User: The target is a bacterial metalloregulator, a transcription factor of the ArsR/SmtB family.

Target sequence: MIKQPRSDVGEEILLAAMANPRRLAILRVLRDGEISAGELGRKVTLSQSAASQHLSKLREAGLVDTRRDKQIVYYSFISPKAKEILRVLDDY

Starting nanobody, numbered sequentially along the chain: EVQLVESGGGLVQPGRSLTLSCAASGFSVRLANLGWYRQAPGKQRELVAAIDDDNKDYADSVKGRFTISRDNAKNSIYLQMNSLRPEDTALYYCAAFPLIRVKQYWGQGTQVTVSS

In silico complex, binder last:
């Protein structure tokens, strides 16, 4: 059995996570800086629960990462490849 | 141009019902995050109900009494408010985040007053 290269698997995972208009909107907000799930929900008119579910999918795909400051978890957009994909989408 | 126009507010007695409506123009409600917020005097604006593709979420204080819905054909959002209580008294706002515009929009608000 021929095993697919890791870059092909990573690209499929990345694209699948981005193939949702709400997750794209979240990524666009995160380009402006890190944000908590609650504040993100307020900015994009999602409940905190809905925002957290989308952020979890983005984190599982390696597109966002977290840091903790006391009891608050902040999310940041970390994938350079996903940032370039968004830039191309915004340009066209 | 994006517009959200609320209607349906008023003065009602406790235990009664109201339906709030929000007519949207300039974007499709099908392709947006949508919600109802309220602000009572001296309080911060709070999310009451939100709807996206497959999910509806409600503030704990209104669960079981309020229902958010949308009508894609009329490009409108609704809030059915049953078993109203005096603490539901607030200015209610329709809000939308059209997914193609990546910007949040607000209506001007409609007043709901629940009083004996």
């Amino acid at each position: 059995m021929i095993k697919q290269p890791r870059s092909d698997v990573g690209e499929e995972i990345l694209l699948a996570a981005m193939a949702n208009p709400r997750r794209l909107a979240i990524l666009r907000v995160l380009r402006d800086g890190e944000i908590s799930a609650g504040e993100l929900g307020r900015k994009v008119t999602l409940s905190q629960s809905a925002a957290s579910q989308h952020l979890s999918k983005l984190r599982e795909a390696g597109l966002v990462d977290t840091r903790r400051d006391k009891q608050i978890v902040y999310y940041s957009f970390i994938s350079p490849k996903a940032k370039e994909i968004l830039r191309v989408l915004d340009d066209y | 141009e994006v517009q959200l126009v609320e209607s349906g507010g008023g003065l009602v007695q406790p235990g009664r019902s109201l339906t709030l409506s929000c007519a949207a123009s300039g974007f499709s409600v099908r392709l947006a995050n949508l919600g109802w917020y309220r602000q009572a005097p001296g309080k911060q604006r709070e999310l009451v109900a939100a709807i996206d593709d497959d999910n509806k979420d409600y503030a704990d204080s209104v669960k079981g009494r309020f229902t958010i819905s949308r009508d894609n054909a009329k490009n409108s959002i609704y809030l059915q408010m049953n078993s109203l209580r005096p603490e539901d008294t607030a200015l209610y706002y329709c809000a939308a985040f059209p997914l193609i515009r990546v910007k949040q929009y607000w209506g001007q608000g409609t007043q709901v007053t629940v009083s004996s």

All structures and binding effects here are predictions, not measurements.

What happens with the nanobody mutant D57N+Q104D?

Advisor: In the parent, Asp57 in CDR2 hydrogen-bonds to target Ser47, and Gln104 in CDR3 to target Thr45 and the Arg42 backbone. The mutant comes out far behind in the prediction, with no reliable pose. Aspartate may be too short for glutamine's bonds, but either edit could be responsible.

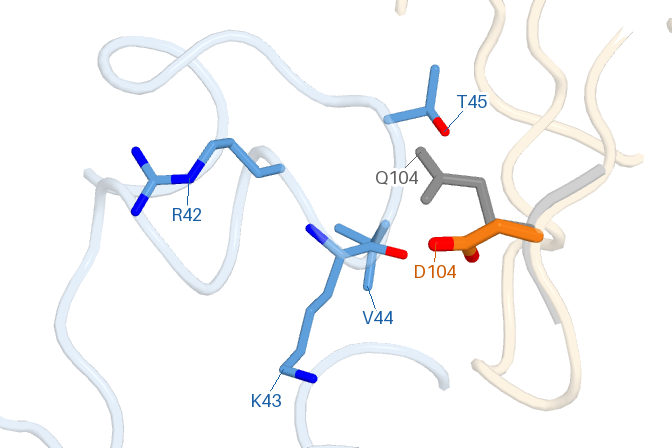
Q104D laid onto the parent's pose near target Arg42 and Thr45, with the old side chain gray, the new one orange and target residues blue. Throughout, dashed lines are the polar contacts of just the one model drawn; the text goes by what most predictions agree on, which may be fewer bonds.

User: What about A95H+L99W?

Advisor: Both sit in CDR3, where Ala95 grazes target Thr45 and Leu99 rests against target Pro21 and Arg22. The predicted effect is strongly negative. No dependable complex emerges, so crowding by the larger rings is only a guess.

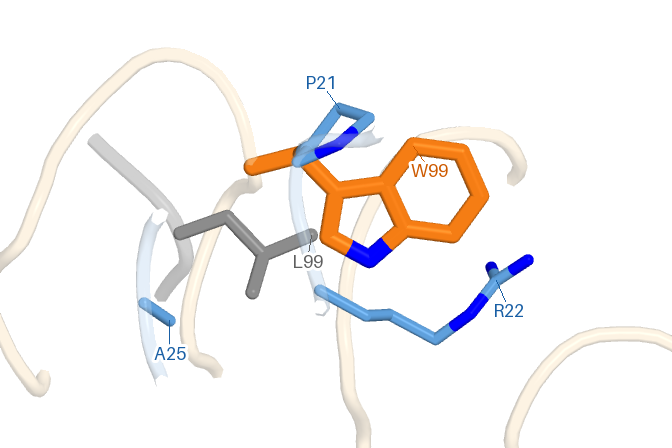
L99W beside target Pro21, Arg22 and Ala25.

User: And D57M+L99M?

Advisor: Asp57 bonds to target Ser47, while Leu99 covers target Pro21 and Arg22. The pair is predicted to diminish binding sharply. The pose is uncertain, but methionine is a poor substitute for a carboxylate as a partner for a serine hydroxyl, which may contribute.

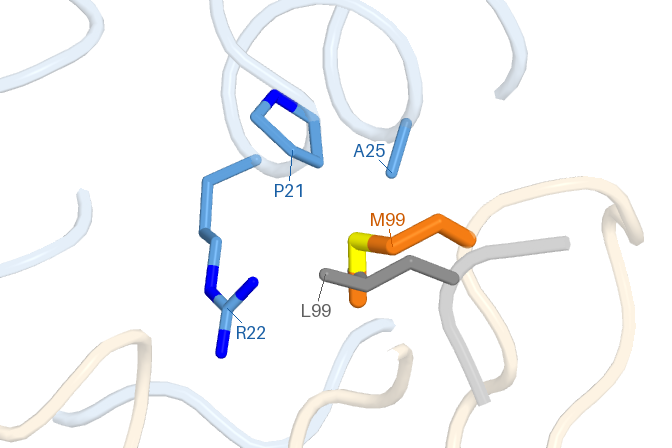
L99M near target Pro21, Arg22 and Ala25.

User: What does V102L do?

Advisor: Val102 in CDR3 lies against target Arg28. This mutant comes out ahead in the prediction and becomes the parent. Leu102 keeps that contact and also reaches target Ala25, which binder Phe97 stops touching. One extra carbon probably helps it span this part of the helix.

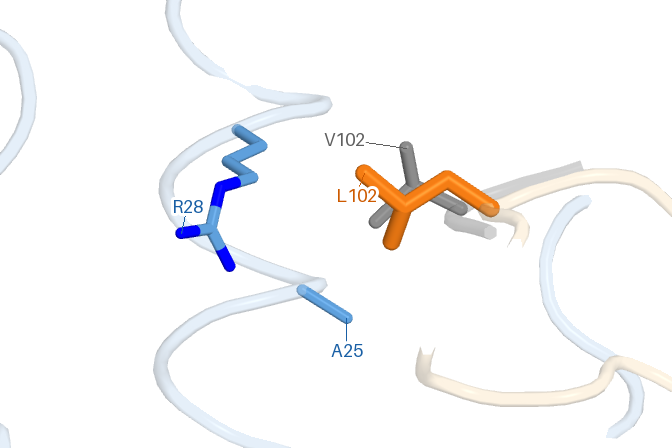
V102L with target Ala25 and Arg28.

User: How does F97D fare?

Advisor: Phe97 in CDR3 leans on target Lys43 and Val44. The predicted effect is negative and large, and the nanobody has no convincing placement. The likely cause is that a small, charged group cannot cover the valine and the lysine's carbon chain as an aromatic ring does.

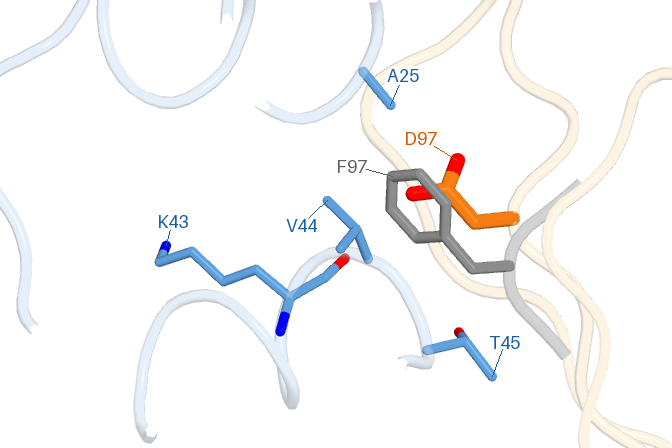
F97D among target Ala25, Lys43, Val44 and Thr45.

User: What about D57T+L102V?

Advisor: Asp57 bonds to target Ser47, and Leu102 spans target Ala25 and Arg28. The mutant falls behind the parent in the prediction. Thr57 preserves the hydrogen bond, whereas Val102 loses the alanine contact. Undoing the earlier gain could explain the result, though the threonine may also matter.

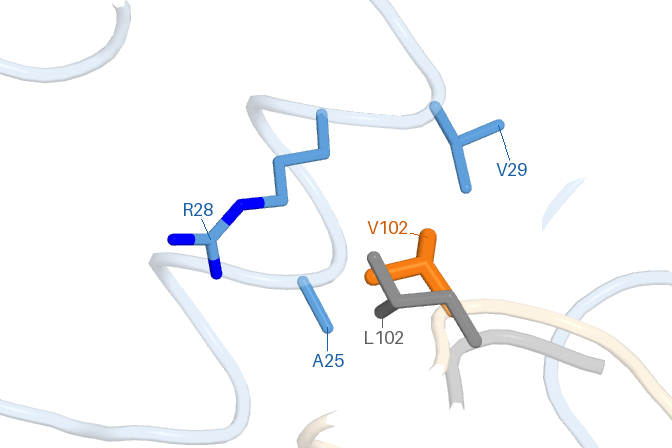
L102V beside target Ala25, Arg28 and Val29.

User: And N33Y+L99Y?

Advisor: Asn33 in CDR1 hydrogen-bonds to target Arg22 and the Val44 backbone, and touches target Thr45 and Leu46. Leu99 meets target Pro21 and Arg22. Together the edits are predicted to diminish binding greatly, leaving no trustworthy pose. Two new rings near one arginine may be too much bulk, but neither can be blamed individually.

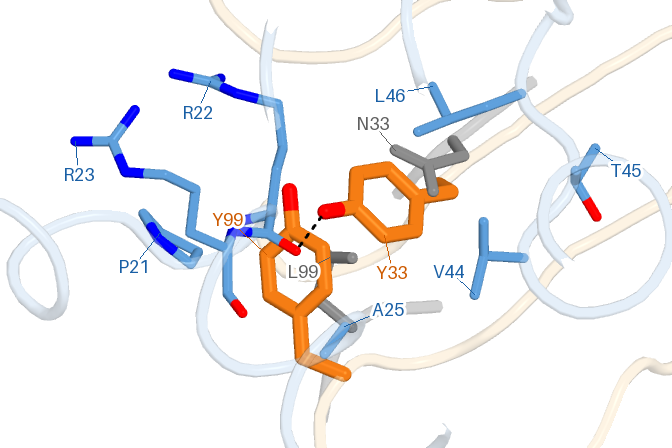
N33Y+L99Y around target Pro21, Arg22, Val44 and Leu46.

User: What comes of L34N+D53G?

Advisor: Leu34 in CDR1 only brushes target Thr45, while Asp53 in CDR2 forms a salt bridge with target Arg22. Predicted binding is about unchanged, and the parent stays. Asn34 remains peripheral and Gly53 gives up the bridge, but binder Asp52 takes it over, and binder Arg70 no longer holds its like charge close to that arginine. These shifts plausibly offset the loss.

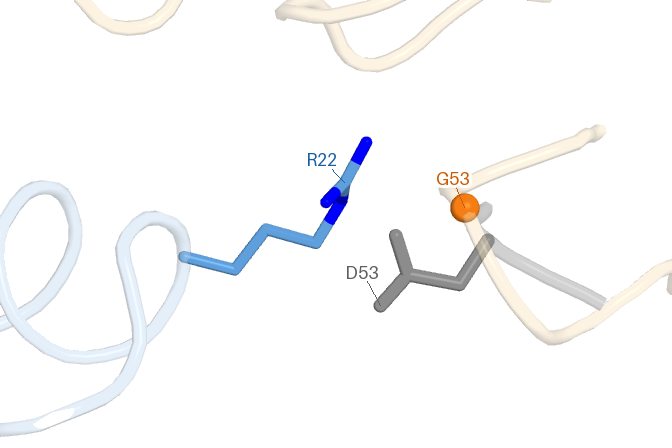
D53G next to target Arg22.

User: How about D52M+F97L?

Advisor: Asp52 in CDR2 sits against target Arg22 and Leu46, and Phe97 against target Lys43 and Val44. The prediction puts this mutant far behind, without a settled pose. Removing an acid near the arginine, shrinking the aromatic side chain, or both could account for it.

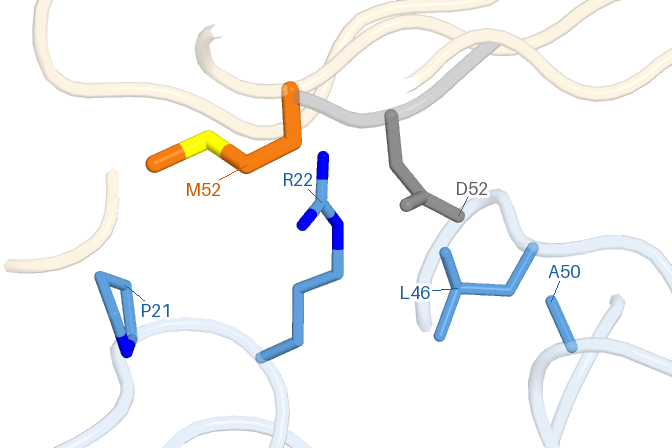
D52M near target Arg22, Leu46 and Ala50.

User: What does N33E+F97L do?

Advisor: Asn33 links target Arg22 to the Val44 backbone, and Phe97 covers target Lys43 and Val44. The predicted effect is strongly negative, and no new contacts can be read reliably. F97L is shared with the previous mutant, which casts suspicion on it, but glutamate also removes asparagine's hydrogen-bond donor.

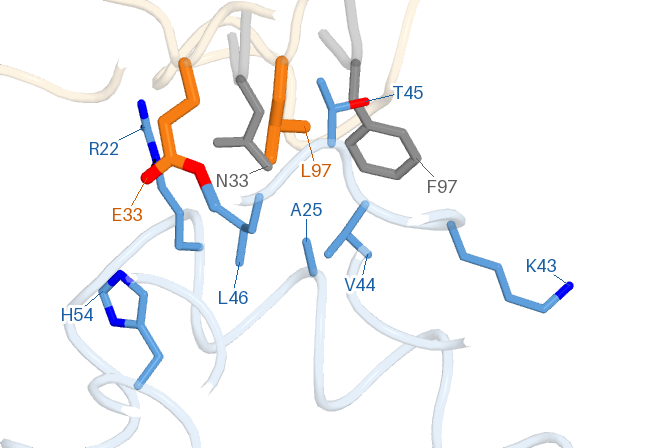
N33E+F97L with target Arg22, Lys43, Val44 and Leu46.

User: And L99M+L102W?

Advisor: Leu99 touches target Pro21 and Arg22, and Leu102 touches target Ala25 and Arg28. These edits are predicted to diminish binding. Both new side chains keep the same partners, while binder Phe97 trades target Lys43 for Ala25 and binder Asp52 gains a salt bridge to target Arg22. The contacts do not clearly explain the decline. Since Met99 permits a defined pose here, D57M looks the likelier problem in D57M+L99M.

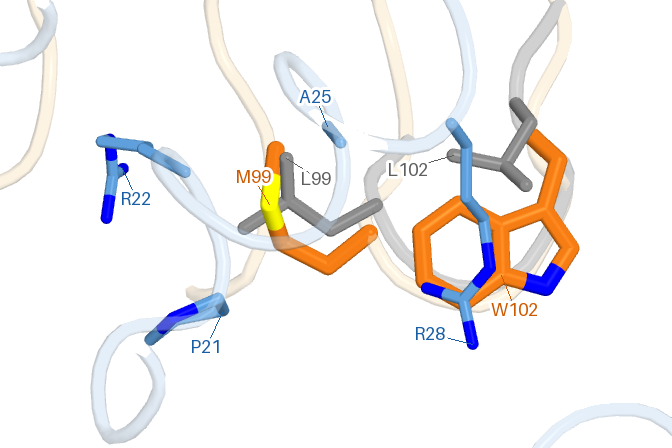
L99M+L102W along target Pro21, Arg22, Ala25 and Arg28.

User: What happens with D52W+Q104Y?

Advisor: Asp52 contacts target Arg22 and Leu46, while Gln104 bonds to target Thr45 and the Arg42 backbone. The mutant trails far behind in the prediction. With no credible pose to inspect, one can only suspect that large aromatics fit poorly at one or both of these polar positions.

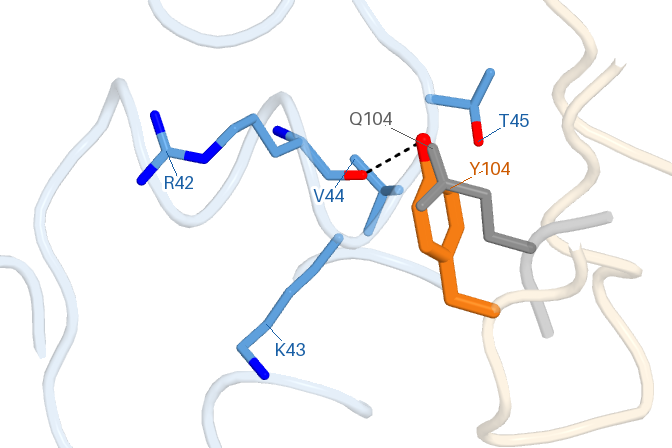
Q104Y beside target Arg42 through Thr45.

User: How does N33R+L34F fare?

Advisor: Asn33 bonds to target Arg22 and the Val44 backbone, and Leu34 hardly reaches target Thr45. A large negative effect is predicted, and the binding geometry is unresolved. Arg33 would bring positive charge close to the target's arginine, so repulsion is plausible, although Phe34 could also disturb the nanobody's own packing.

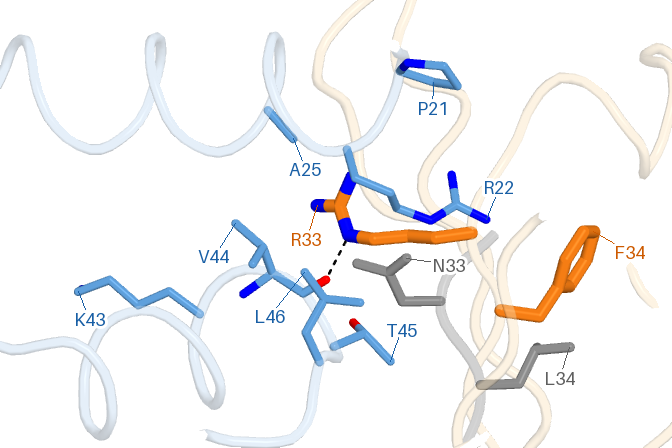
N33R+L34F near target Arg22, Val44, Thr45 and Leu46.

User: What about N33Y alone?

Advisor: Asn33 has those same two hydrogen bonds and lies against target Arg22, Thr45 and Leu46. The mutant comes out about level in the prediction, so the parent is kept. Tyr33 bonds to the target's Arg22 backbone and adds packing against its Ile26 and Val44. Nearby, binder Arg30, Tyr37 and Asp52 gain contacts with target Arg22, Thr45 and His54, respectively. Broader contact seems to compensate for the lost bonds, which points to L99Y, or the combination, as the trouble in N33Y+L99Y.

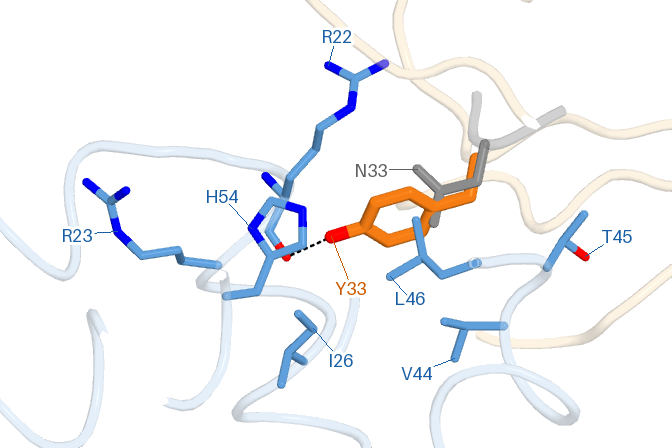
N33Y among target Arg22, Ile26, Val44, Thr45 and Leu46.

User: And F97V+Q104E?

Advisor: Phe97 rests on target Lys43 and Val44, and Gln104 bonds to target Thr45 and the Arg42 backbone. The pair is predicted to diminish binding severely, with no well-defined complex. Valine offers less surface than phenylalanine, and glutamate cannot donate a hydrogen bond to a backbone carbonyl, so either could loosen the hold on this stretch.

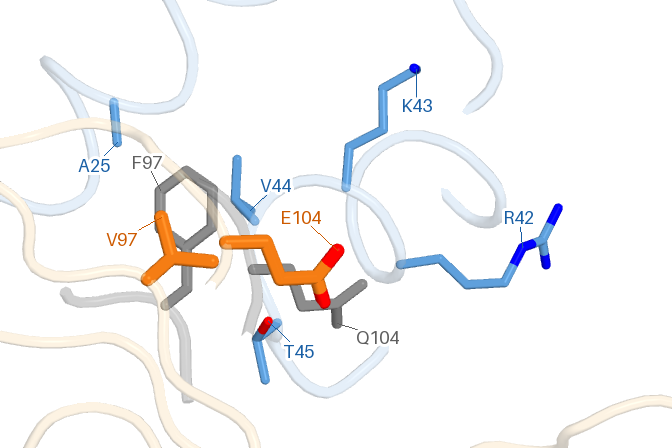
F97V+Q104E beside target Arg42 through Thr45.

User: What does A32S+P98D do?

Advisor: Ala32 in CDR1 bonds through its backbone to target Arg22, and Pro98 in CDR3 has no consistent target contact. The predicted effect is strongly positive, making this mutant the parent. Ser32 keeps the backbone bond and Asp98 still has no steady partner, so the contacts do not explain the gain. Altered loop conformations or added negative charge near a basic surface might, but the two edits cannot be separated.

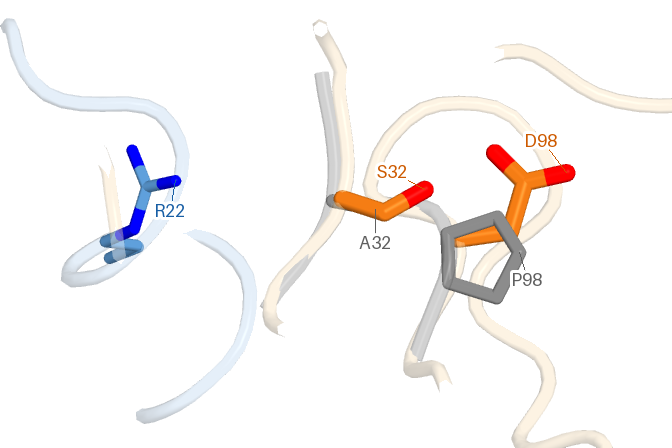
A32S+P98D with target Arg22.

User: How about D52E+I100Y?

Advisor: Asp52 lies against target Arg22 and Leu46, while Ile100 in CDR3 makes no lasting contact. The edits are predicted to boost binding, and both pass into the parent. Glu52 adds a salt bridge to target Arg22 and a hydrogen bond to target His54. Tyr100 skims target Pro21, which binder Leu99 no longer touches. Glutamate's longer reach is an appealing explanation, though the tyrosine may contribute too.

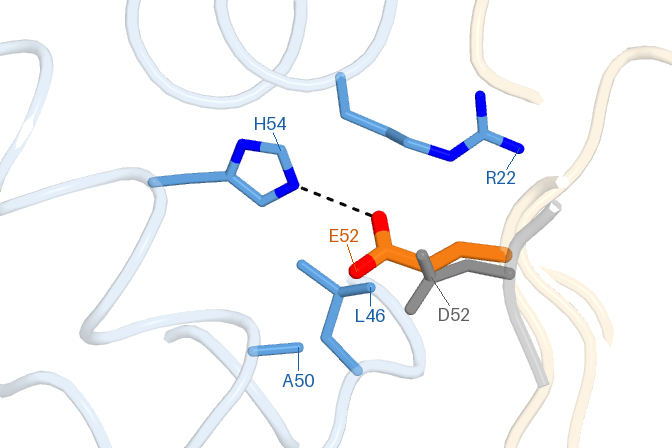
D52E among target Arg22, Leu46, Ala50 and His54.

User: What comes of D57A+A95Q?

Advisor: Asp57 bonds to target Ser47, and Ala95 just grazes target Thr45. This mutant lands far behind in the prediction. Ala57 loses the bond, and binder Leu47 also loses its contact with that serine. Gln95 bonds to target Thr45, while binder Gln104 gives up that partner and gains the target's Lys43 backbone. Binder Glu52 also packs less against target Arg22. The new bonds apparently cannot make up for disturbing the existing ones along the target loop.

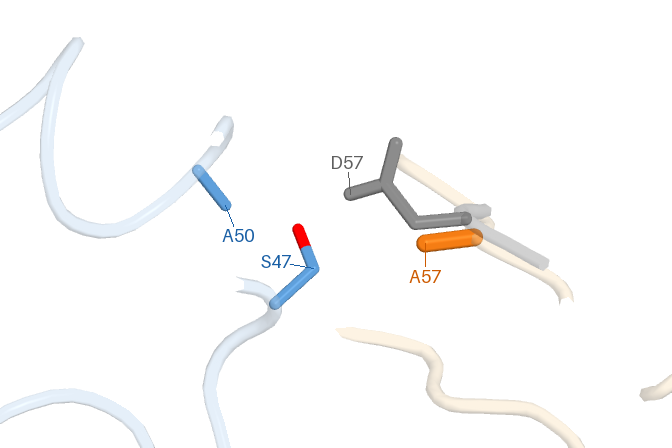
D57A near target Ser47 and Ala50.

User: And E52D+L102V?

Advisor: Glu52 engages target Arg22, Leu46 and His54, and Leu102 spans target Ala25 and Arg28. The predicted effect is roughly neutral, and the parent stays. Asp52 loses the salt bridge and the histidine bond, and Val102 loses the alanine contact. The contacts do not explain why this costs so little. It suggests that Leu102's benefit depends on its surroundings, and cautions against crediting Glu52 alone for the earlier gain.

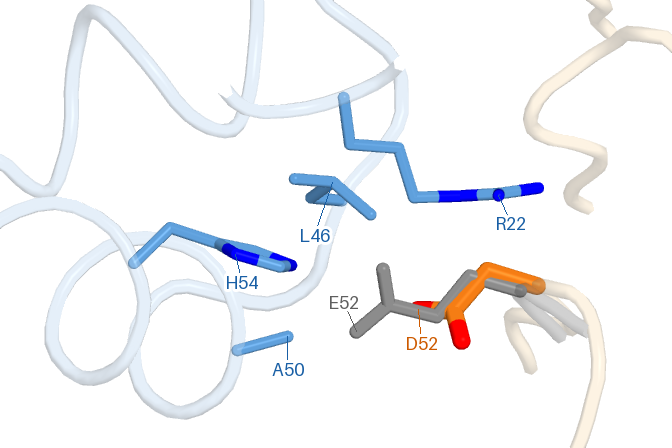
E52D with target Arg22, Leu46, Ala50 and His54.

User: Which design is best overall, and what does this target want from a binder?

Advisor: The best carries A32S+D52E+P98D+I100Y+V102L. It comes out far ahead of the starting nanobody in the prediction, with a confidently modelled interface.

Final sequence: EVQLVESGGGLVQPGRSLTLSCAASGFSVRLSNLGWYRQAPGKQRELVAAIEDDNKDYADSVKGRFTISRDNAKNSIYLQMNSLRPEDTALYYCAAFDLYRLKQYWGQGTQVTVSS

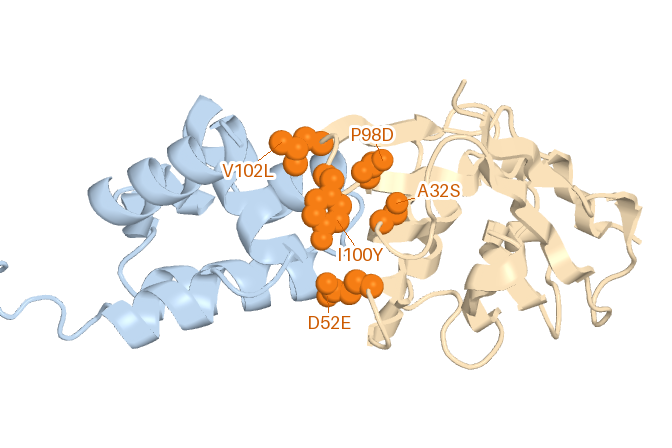
The final complex, with the target pale blue, the binder pale orange and side chains that differ from the start as orange spheres.

The predictions favor surrounding target Arg22 with hydrogen bonds from binder positions 32 and 33 and a salt bridge from an acid at 52 or 53. Along the target's Arg42 to Ser47 stretch, they favor binder Phe97 for nonpolar cover, Gln104 for its amide's hydrogen bonds, and a small hydrogen-bonding residue such as Asp57, supported by framework Leu47. Leucines at binder 99 and 102 suit the target helix bearing Arg22 and Arg28, though valine can suffice at 102, and tyrosine can replace binder Asn33. The binder pairs Ser32 with Asp98 and Glu52 with Tyr100 are favored, with individual contributions unknown.

The clearest thing to avoid is an acid in place of binder Phe97. On the weaker evidence of paired edits, the predictions also disfavor charge at binder 33, large rings at 99, nonpolar residues at 52 or 57, larger residues at 95, and replacing Gln104.